# Minibinder mutations against a DUF4351 domain-containing protein

Target, a DUF4351 domain-containing protein from Mahella sp. (possibly a single domain of it): MTWDNSNLAKIYKEIGREEGIAEGIEKGIEKGKAEGIAEAIERGIEKGKAEMIVRFLRKRFGTLSEDYVEKIREQNDAVLETIADTIFEINDVEQLNDYLK

Starting binder, 72 residues: SSSSSSLSSSEREREREELGAARAEFLAYFGSLNRVRERARDIRSGNPDPAPALERLARALLRARRRLRRLQ

Modelled complex:
Amino acid sequence: MTWDNSNLAKIYKEIGREEGIAEGIEKGIEKGKAEGIAEAIERGIEKGKAEMIVRFLRKRFGTLSEDYVEKIREQNDAVLETIADTIFEINDVEQLNDYLK
Amino acid sequence: SSSSSSLSSSEREREREELGAARAEFLAYFGSLNRVRERARDIRSGNPDPAPALERLARALLRARRRLRRLQ
Repeated sequence: MTWDNSNLAKIYKEIGREEGIAEGIEKGIEKGKAEGIAEAIERGIEKGKAEMIVRFLRKRFGTLSEDYVEKIREQNDAVLETIADTIFEINDVEQLNDYLK
Repeated sequence: SSSSSSLSSSEREREREELGAARAEFLAYFGSLNRVRERARDIRSGNPDPAPALERLARALLRARRRLRRLQ
């Protein structure tokens, strides 16, 4: 497949509906600035990690308070990776307090 | 939801293997996102032909999407 702006736009729209990354790629492509793409993808990566953790916890516990959701969304990459490494050992939602600030 | 009765030793072994596989897939998704980040960093200003770096980024995004679908 030949990769050009049109093909990349199509791919990121499909991913962005689930991850939030597409907005950053779209803004970078529209401005034609490679630095804009990289910066926006960095933010999208952290958002994608946070959202996957939230989705997993909602599936596991049935609900997750909006307070916990907001706190998870605010964490940096290192904290999100730590949560991900231990997420299968979390049996009580209050155990999240060990990671969240 | 499965029964509350005790599991045989072969059923417990299958559950451990399934949990391990699920954990590996979850962590592989995070790894795929980190590779997307690396490809995005390869796209820097000053490159006269960014097409190869854009192609690598697109492939990394597709791999991440495939991983995400496996988790659903």

The site was mostly helical, and the binder met it with two helices. Helix 1 lay along a largely hydrophobic stretch of the target that included I41, I45, M52, F56, A84 and F88, with charged E42, K49, D77 and E81 alongside. Helix 2 ran from target W3, L8 and I41 past I15 and E18 to M52.

All structures and binding effects were computed, and none was measured. Each mutant was made from, and compared with, the best design up to that point, called the baseline.

## 1. I43V

With I43V, the complex was predicted to form about as readily as before. The isoleucine in helix 1 had only grazed target A34, and the smaller valine rested against it. Either branched side chain appeared adequate for this marginal contact, and the baseline stayed.

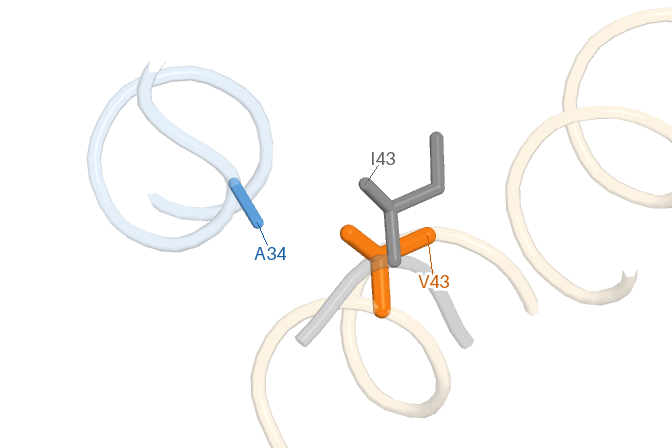
Binder I43V beside target A34, with the old side chain gray, the new one orange and target residues blue. Here and below, any dashes link polar atoms that lie close in one sampled model; the text follows the consensus of the predictions, so the two can differ.

## 2. R37D

Scoring R37D suggested poorer binding, and it was dropped. The helix 1 arginine had lain against target I45 and formed salt bridges with E42 and D77, despite the positive K49 nearby. Aspartate lost these contacts and put a negative charge near E42. This acidic patch probably favored a long, positive side chain.

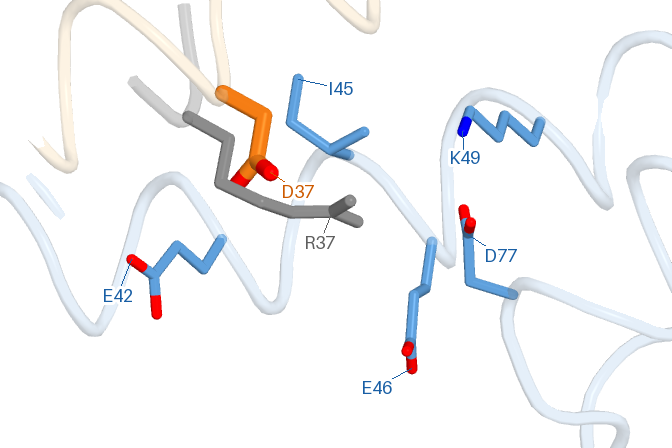
Binder R37D with target E42, I45, E46, K49 and D77.

## 3. R23K

Predicted engagement of the target by the R23K variant persisted essentially unchanged. Lysine gave up the arginine's hydrogen bond to the backbone of target D85 but still lay against F88, so that bond was apparently dispensable. The baseline kept R23.

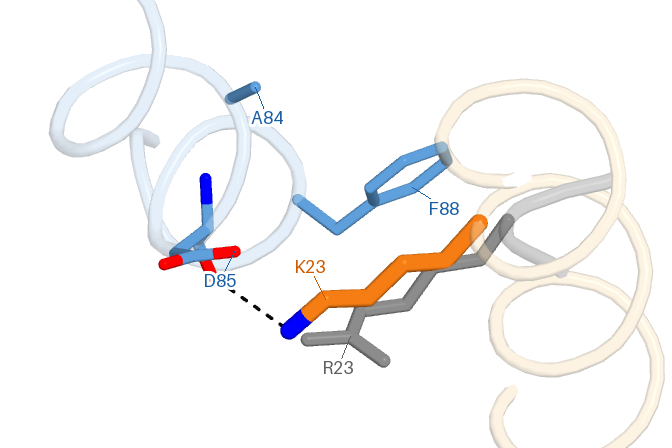
Binder R23K with target A84, D85 and F88.

## 4. R44K+A58L+L68K

With R44K+A58L+L68K, the complex was predicted to form more readily, and this mutant became the baseline. In helix 1, K44 only brushed target A34, as the arginine had. In helix 2, A58 had touched target W3, whereas the larger leucine reached I11 and Y12. L68 had lain against the acidic target residues E18 and E19. Lysine there hydrogen-bonded to the E18 backbone and touched M52, though it approached the positive R55.

Binder L54 also traded contact with target L8 for a backbone hydrogen bond to Y12. Added hydrophobic contact and a better polar match were both plausible causes, but no mutation was tested alone.

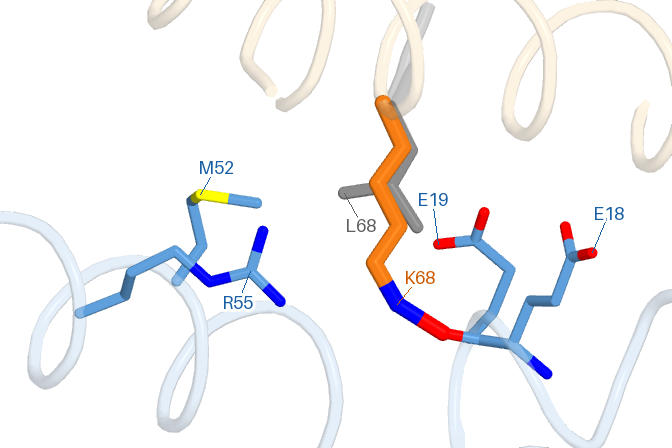
Binder L68K with target E18, E19, M52 and R55.

## 5. S45H

Scoring S45H suggested unchanged binding. The helix 1 serine had hydrogen-bonded to target E35, while histidine found no lasting partner. Binder K68 also moved away from target R55, which may have offset the loss, or the bond may simply have mattered little. The baseline stayed.

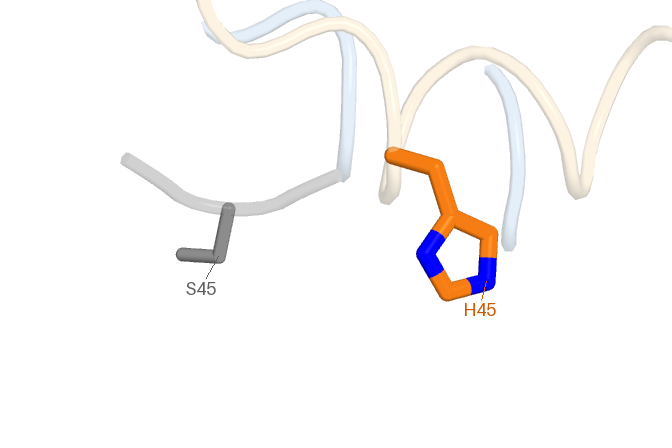
Binder S45H, with the old binder overlaid on the new pose and no target residue near enough to draw.

## 6. D49L

Engagement by the D49L variant waned in the prediction, and it was set aside. In the loop between the binder's helices, aspartate had touched target M1, whereas leucine met A34 and I37. Binder L54 lost its backbone hydrogen bond to target Y12, but other contacts appeared, including a salt bridge from binder R37 to target E42. These mixed changes did not clearly explain the result.

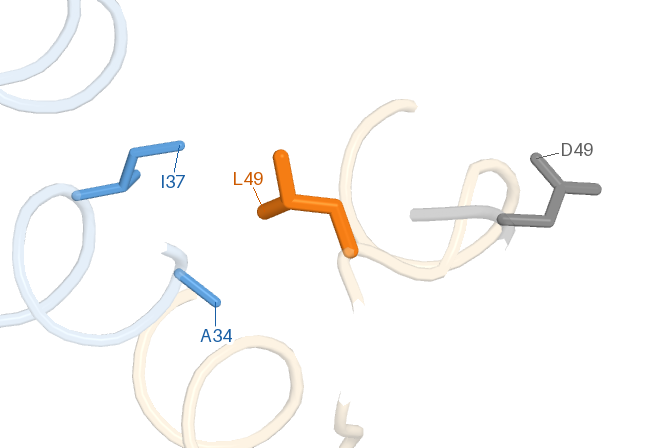
Binder D49L with target A34 and I37, the old binder overlaid on the new pose.

## 7. N34R

With N34R, the complex was predicted to form less readily, so the baseline stayed. The helix 1 asparagine had hydrogen-bonded to both K49 and E81 of the target. Arginine formed a salt bridge with E81 alone, and binder R37 and A40 lost their contacts with target I45 and I41, respectively. A small, neutral amide probably fitted better between two opposite charges.

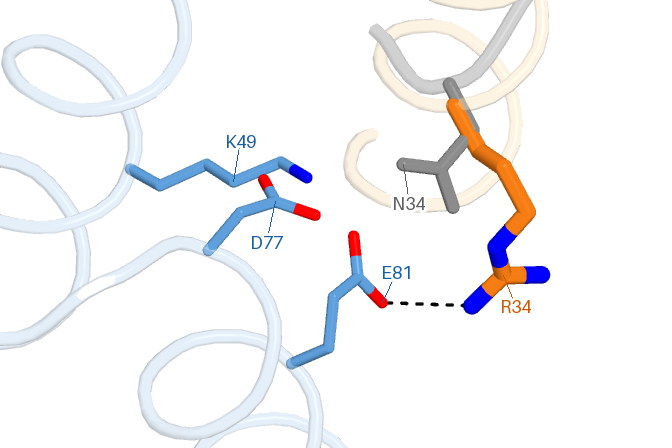
Binder N34R with target K49, D77 and E81.

## 8. F30L+E55D+R65Q

Scoring F30L+E55D+R65Q suggested much poorer binding, and none of the three was kept. F30, in the middle of helix 1's binding face, had contacted target K49, M52, I53 and A84, of which leucine reached only A84. In helix 2, position 55 barely met the target in either form, and Q65 lost the arginine's contact with target E18. Binder F26 also lost target F56. Removing the aromatic ring was a likely cause, though it was not isolated.

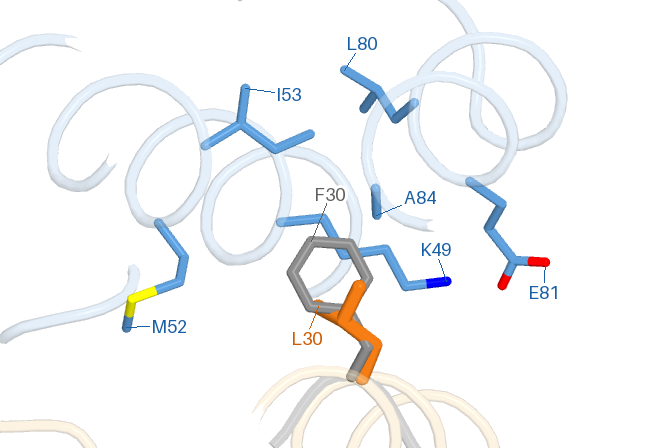
Binder F30L with target K49, M52, I53, L80, E81 and A84.

## 9. F26M

Predicted engagement by the F26M variant intensified, making it the new baseline. The phenylalanine in helix 1 had sat among target M52, F56, A84, I87 and F88. Methionine exchanged F88 for I53 and kept the rest. Binder L19 and A22 now reached target F56, and binder R23 reached I87. The flexible side chain may have let the helix settle more closely, outweighing losses such as the salt bridge from binder R41 to target E42.

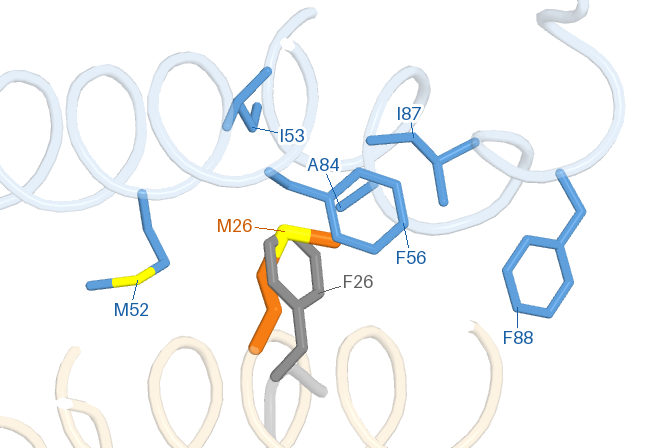
Binder F26M with target M52, I53, F56, A84, I87 and F88.

## 10. A51P

With A51P, the complex was predicted to form far less readily, and the mutation was dropped. Neither residue made a persistent contact with the target, so the contacts offered no explanation. Proline restricts the backbone and may have disturbed the start of helix 2.

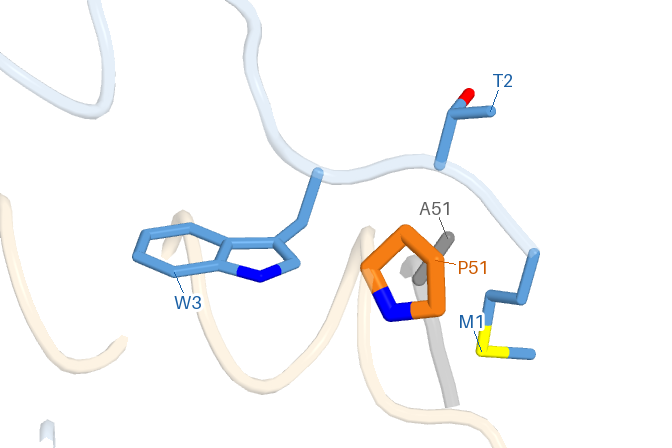
Binder A51P with target M1, T2 and W3.

## 11. Y29R+L57K+K68Q

Scoring Y29R+L57K+K68Q suggested much poorer binding, leaving the baseline in place. Y29 in helix 1 had hydrogen-bonded to target E19 and touched M52. Arginine kept only M52 and brought a positive charge near target R55. In helix 2, K57 lost the leucine's contacts with target Y12 and I41, and Q68 lost the hydrogen bond to the target's E18 backbone. The binder also changed position. Any of the three could have contributed.

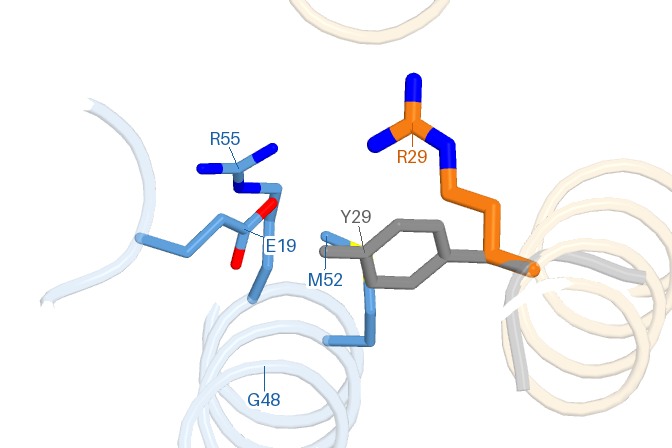
Binder Y29R with target E19, G48, M52 and R55.

## 12. R65M

Engagement by the R65M variant was predicted to hold roughly steady. Methionine preserved helix 2's contact with target I15 but lost the arginine's hydrogen bond to the E14 backbone. Neither that bond nor the charge seemed essential in this pose, and the baseline kept R65.

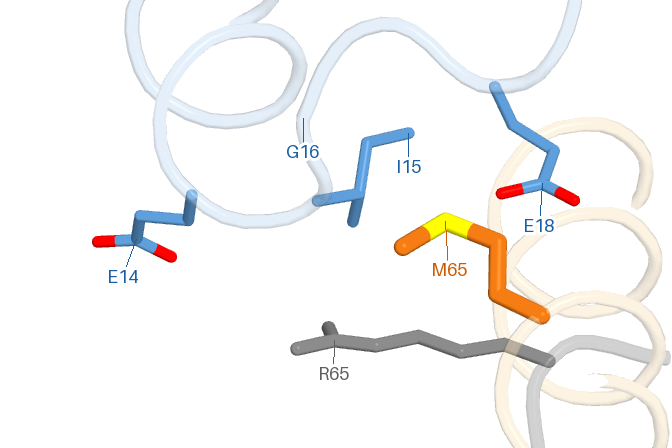
Binder R65M with target E14, I15, G16 and E18.

## 13. L58F

With L58F, the complex was predicted to form about as readily. Leucine had rested on target I11, while phenylalanine met W3 and L8. One hydrophobic contact apparently substituted for another, and the baseline stayed.

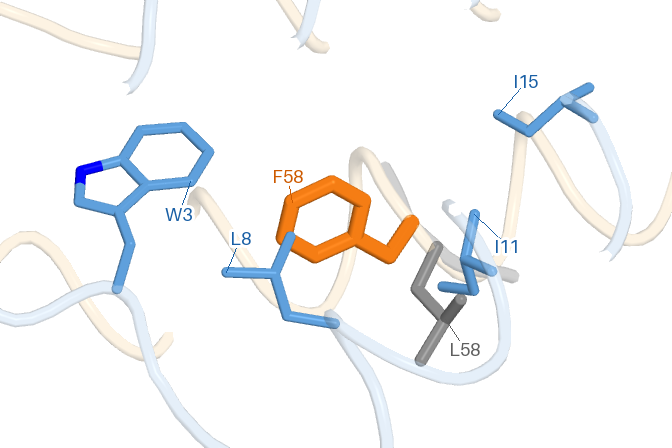
Binder L58F with target W3, L8, I11 and I15.

## 14. L57F

Scoring L57F suggested much poorer binding, and it was discarded. The helix 2 leucine had contacted target Y12 and I41. Phenylalanine kept I41 and exchanged Y12 for I25, while binder L58 picked up Y12. The contacts alone did not account for so large a drop. Given that lysine here had also accompanied a steep decline, the position may have needed leucine's shape as well as its hydrophobicity.

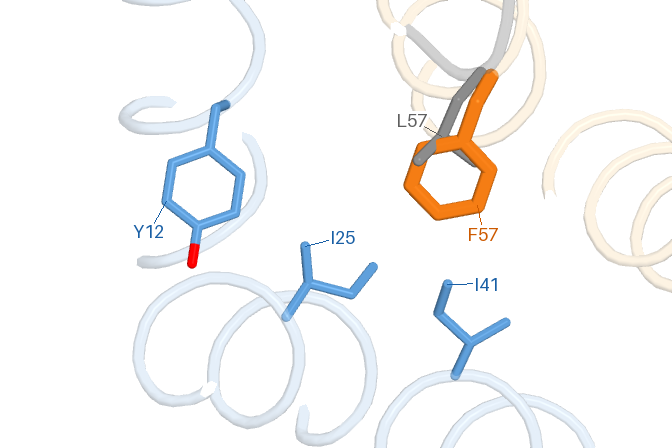
Binder L57F with target Y12, I25 and I41.

## 15. L19Q+L62N+R65E

Predicted engagement by the L19Q+L62N+R65E variant was little changed, and it was not carried forward. In helix 1, Q19 kept target F88 but lost the leucine's contacts with F56 and R60. In helix 2, N62 only skimmed target I15, which leucine had contacted fully. E65 left target E14 and I15 for R17, close to the negative E18. Binder K68 gained a salt bridge with that E18, perhaps compensating for the lost hydrophobic contacts.

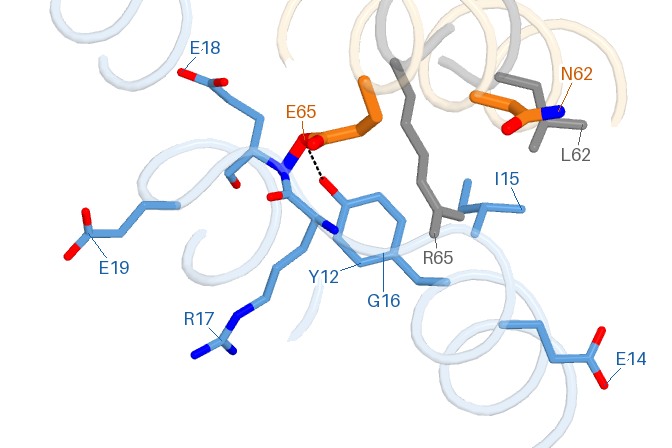
Binder R65E and L62N with target Y12, E14, I15, G16, R17, E18 and E19.

## 16. A40P+I43F+E55D

With A40P+I43F+E55D, the complex was predicted to form far less readily, so the baseline stayed. P40 still touched target I41, F43 moved from target A34 to I41 and G44, and D55 gained a salt bridge with target R55. However, the binder sat differently, and its L19 and A22 lost target F56. Proline could have distorted helix 1, or the bulky phenylalanine could have displaced it, but these effects were not separated.

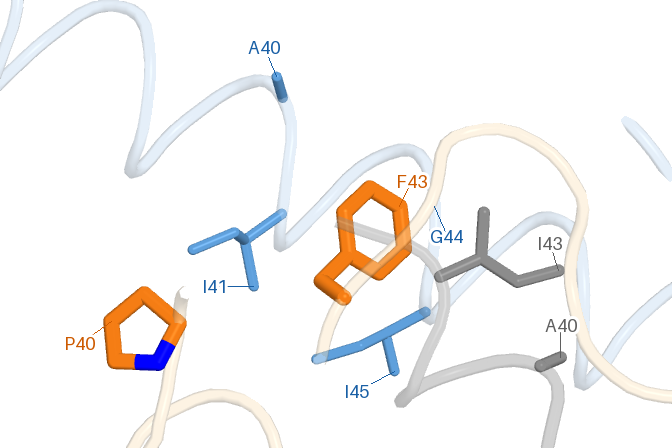
Binder I43F and A40P with target A40, I41, G44 and I45, the old binder overlaid on the new pose.

## 17. L19I+L57R+R65H

Scoring L19I+L57R+R65H suggested much poorer binding, and all three were dropped. I19 retained the leucine's contacts with target F56, R60 and F88, but R57 and H65 made no stable contacts. The binder moved, taking its L58, L61 and L62 off target I11 and I15. L57R was the leading suspect because other replacements there had fared similarly, although it was not tested alone.

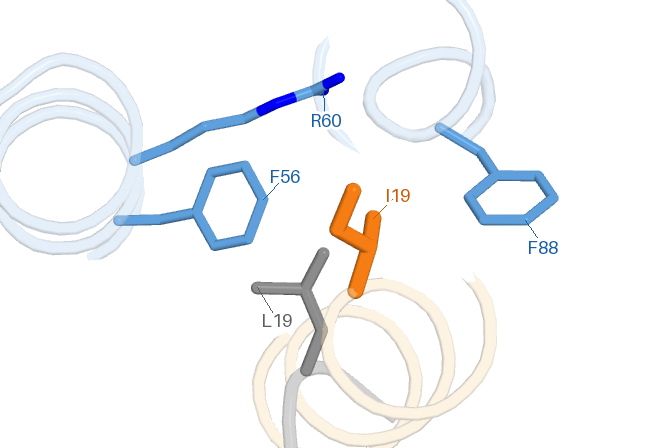
Binder L19I with target F56, R60 and F88.

## 18. L71A

Predicted engagement by the L71A variant intensified greatly, and it became the baseline. The leucine at the end of helix 2 had touched target M52. Alanine gave up that contact and hydrogen-bonded through its backbone to target R55.

The binder settled into a new position. Its A22, Y29 and A51 gained target K59, G48 and A34, respectively, while its L58 and L61 left target I11 and I15 to lie against I41 and its neighbors. The leucine's bulk may have been obstructing this arrangement.

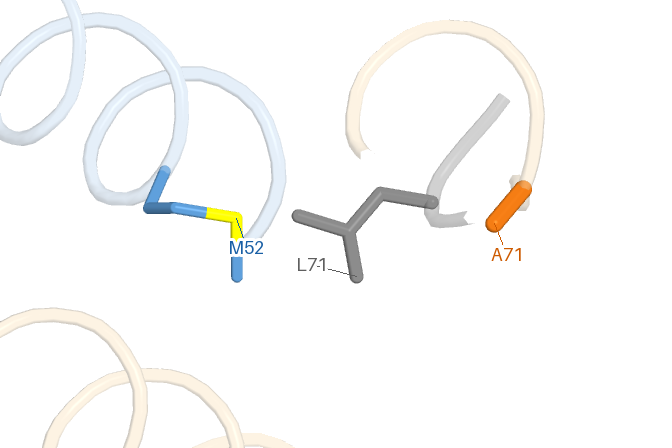
Binder L71A beside target M52.

## 19. E25W+N34E+R59G

With E25W+N34E+R59G, the complex was predicted to form less readily, and the mutant was not kept. W25 in helix 1 retained target M52 but lost the glutamate's salt bridge with R55. G59 in helix 2 lost the arginine's salt bridge with target E14. E34 paired with target K49 but sat near the negative D77 and E81. As with N34R, a charge seemed to suit only one side of this site, though the other mutations may have shared the cost.

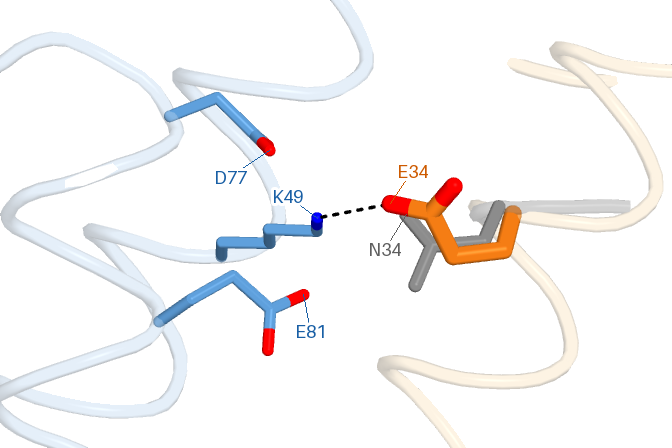
Binder N34E with target K49, D77 and E81.

## What the target favored

The best design overall came from mutant 18 and carried F26M+R44K+A58L+L68K+L71A. It was predicted to bind far better than the starting binder, with a confidently modelled interface.

Final binder: SSSSSSLSSSEREREREELGAARAEMLAYFGSLNRVRERARDIKSGNPDPAPALERLLRALLRARRRKRRAQ

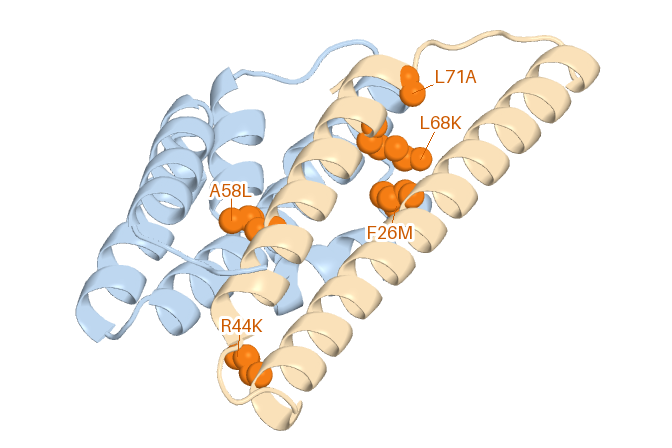
The final complex, with the target pale blue, the binder pale orange and side chains that differ from the start as orange spheres.

On helix 1, the predictions favored hydrophobic side chains against target M52, I53, A84 and I87. Flexible methionine did better than phenylalanine at binder position 26, while F30 appeared worth keeping. Beside this patch, they favored the neutral N34 between target K49 and E81, and the positive R37 facing target E42 and D77.

On helix 2, they favored leucine at position 57 against target I41, joined in the final pose by binder L54, L58 and L61. A small residue at 71, with its backbone bonded to target R55, gave the largest predicted gain. Binder R59, R65 and R69 paired with target glutamates in that pose, though their individual worth there was not established. Positions 23, 43, 45, 58 and 65 had tolerated single substitutions in earlier poses.

The predictions argued against a charge at binder position 34, aspartate at 37, leucine at 49, proline at 51, phenylalanine at 57 and leucine's bulk at 71. Evidence against a smaller side chain at 30, proline at 40 and a positive charge at 57 was less direct, since it came only from combined mutations.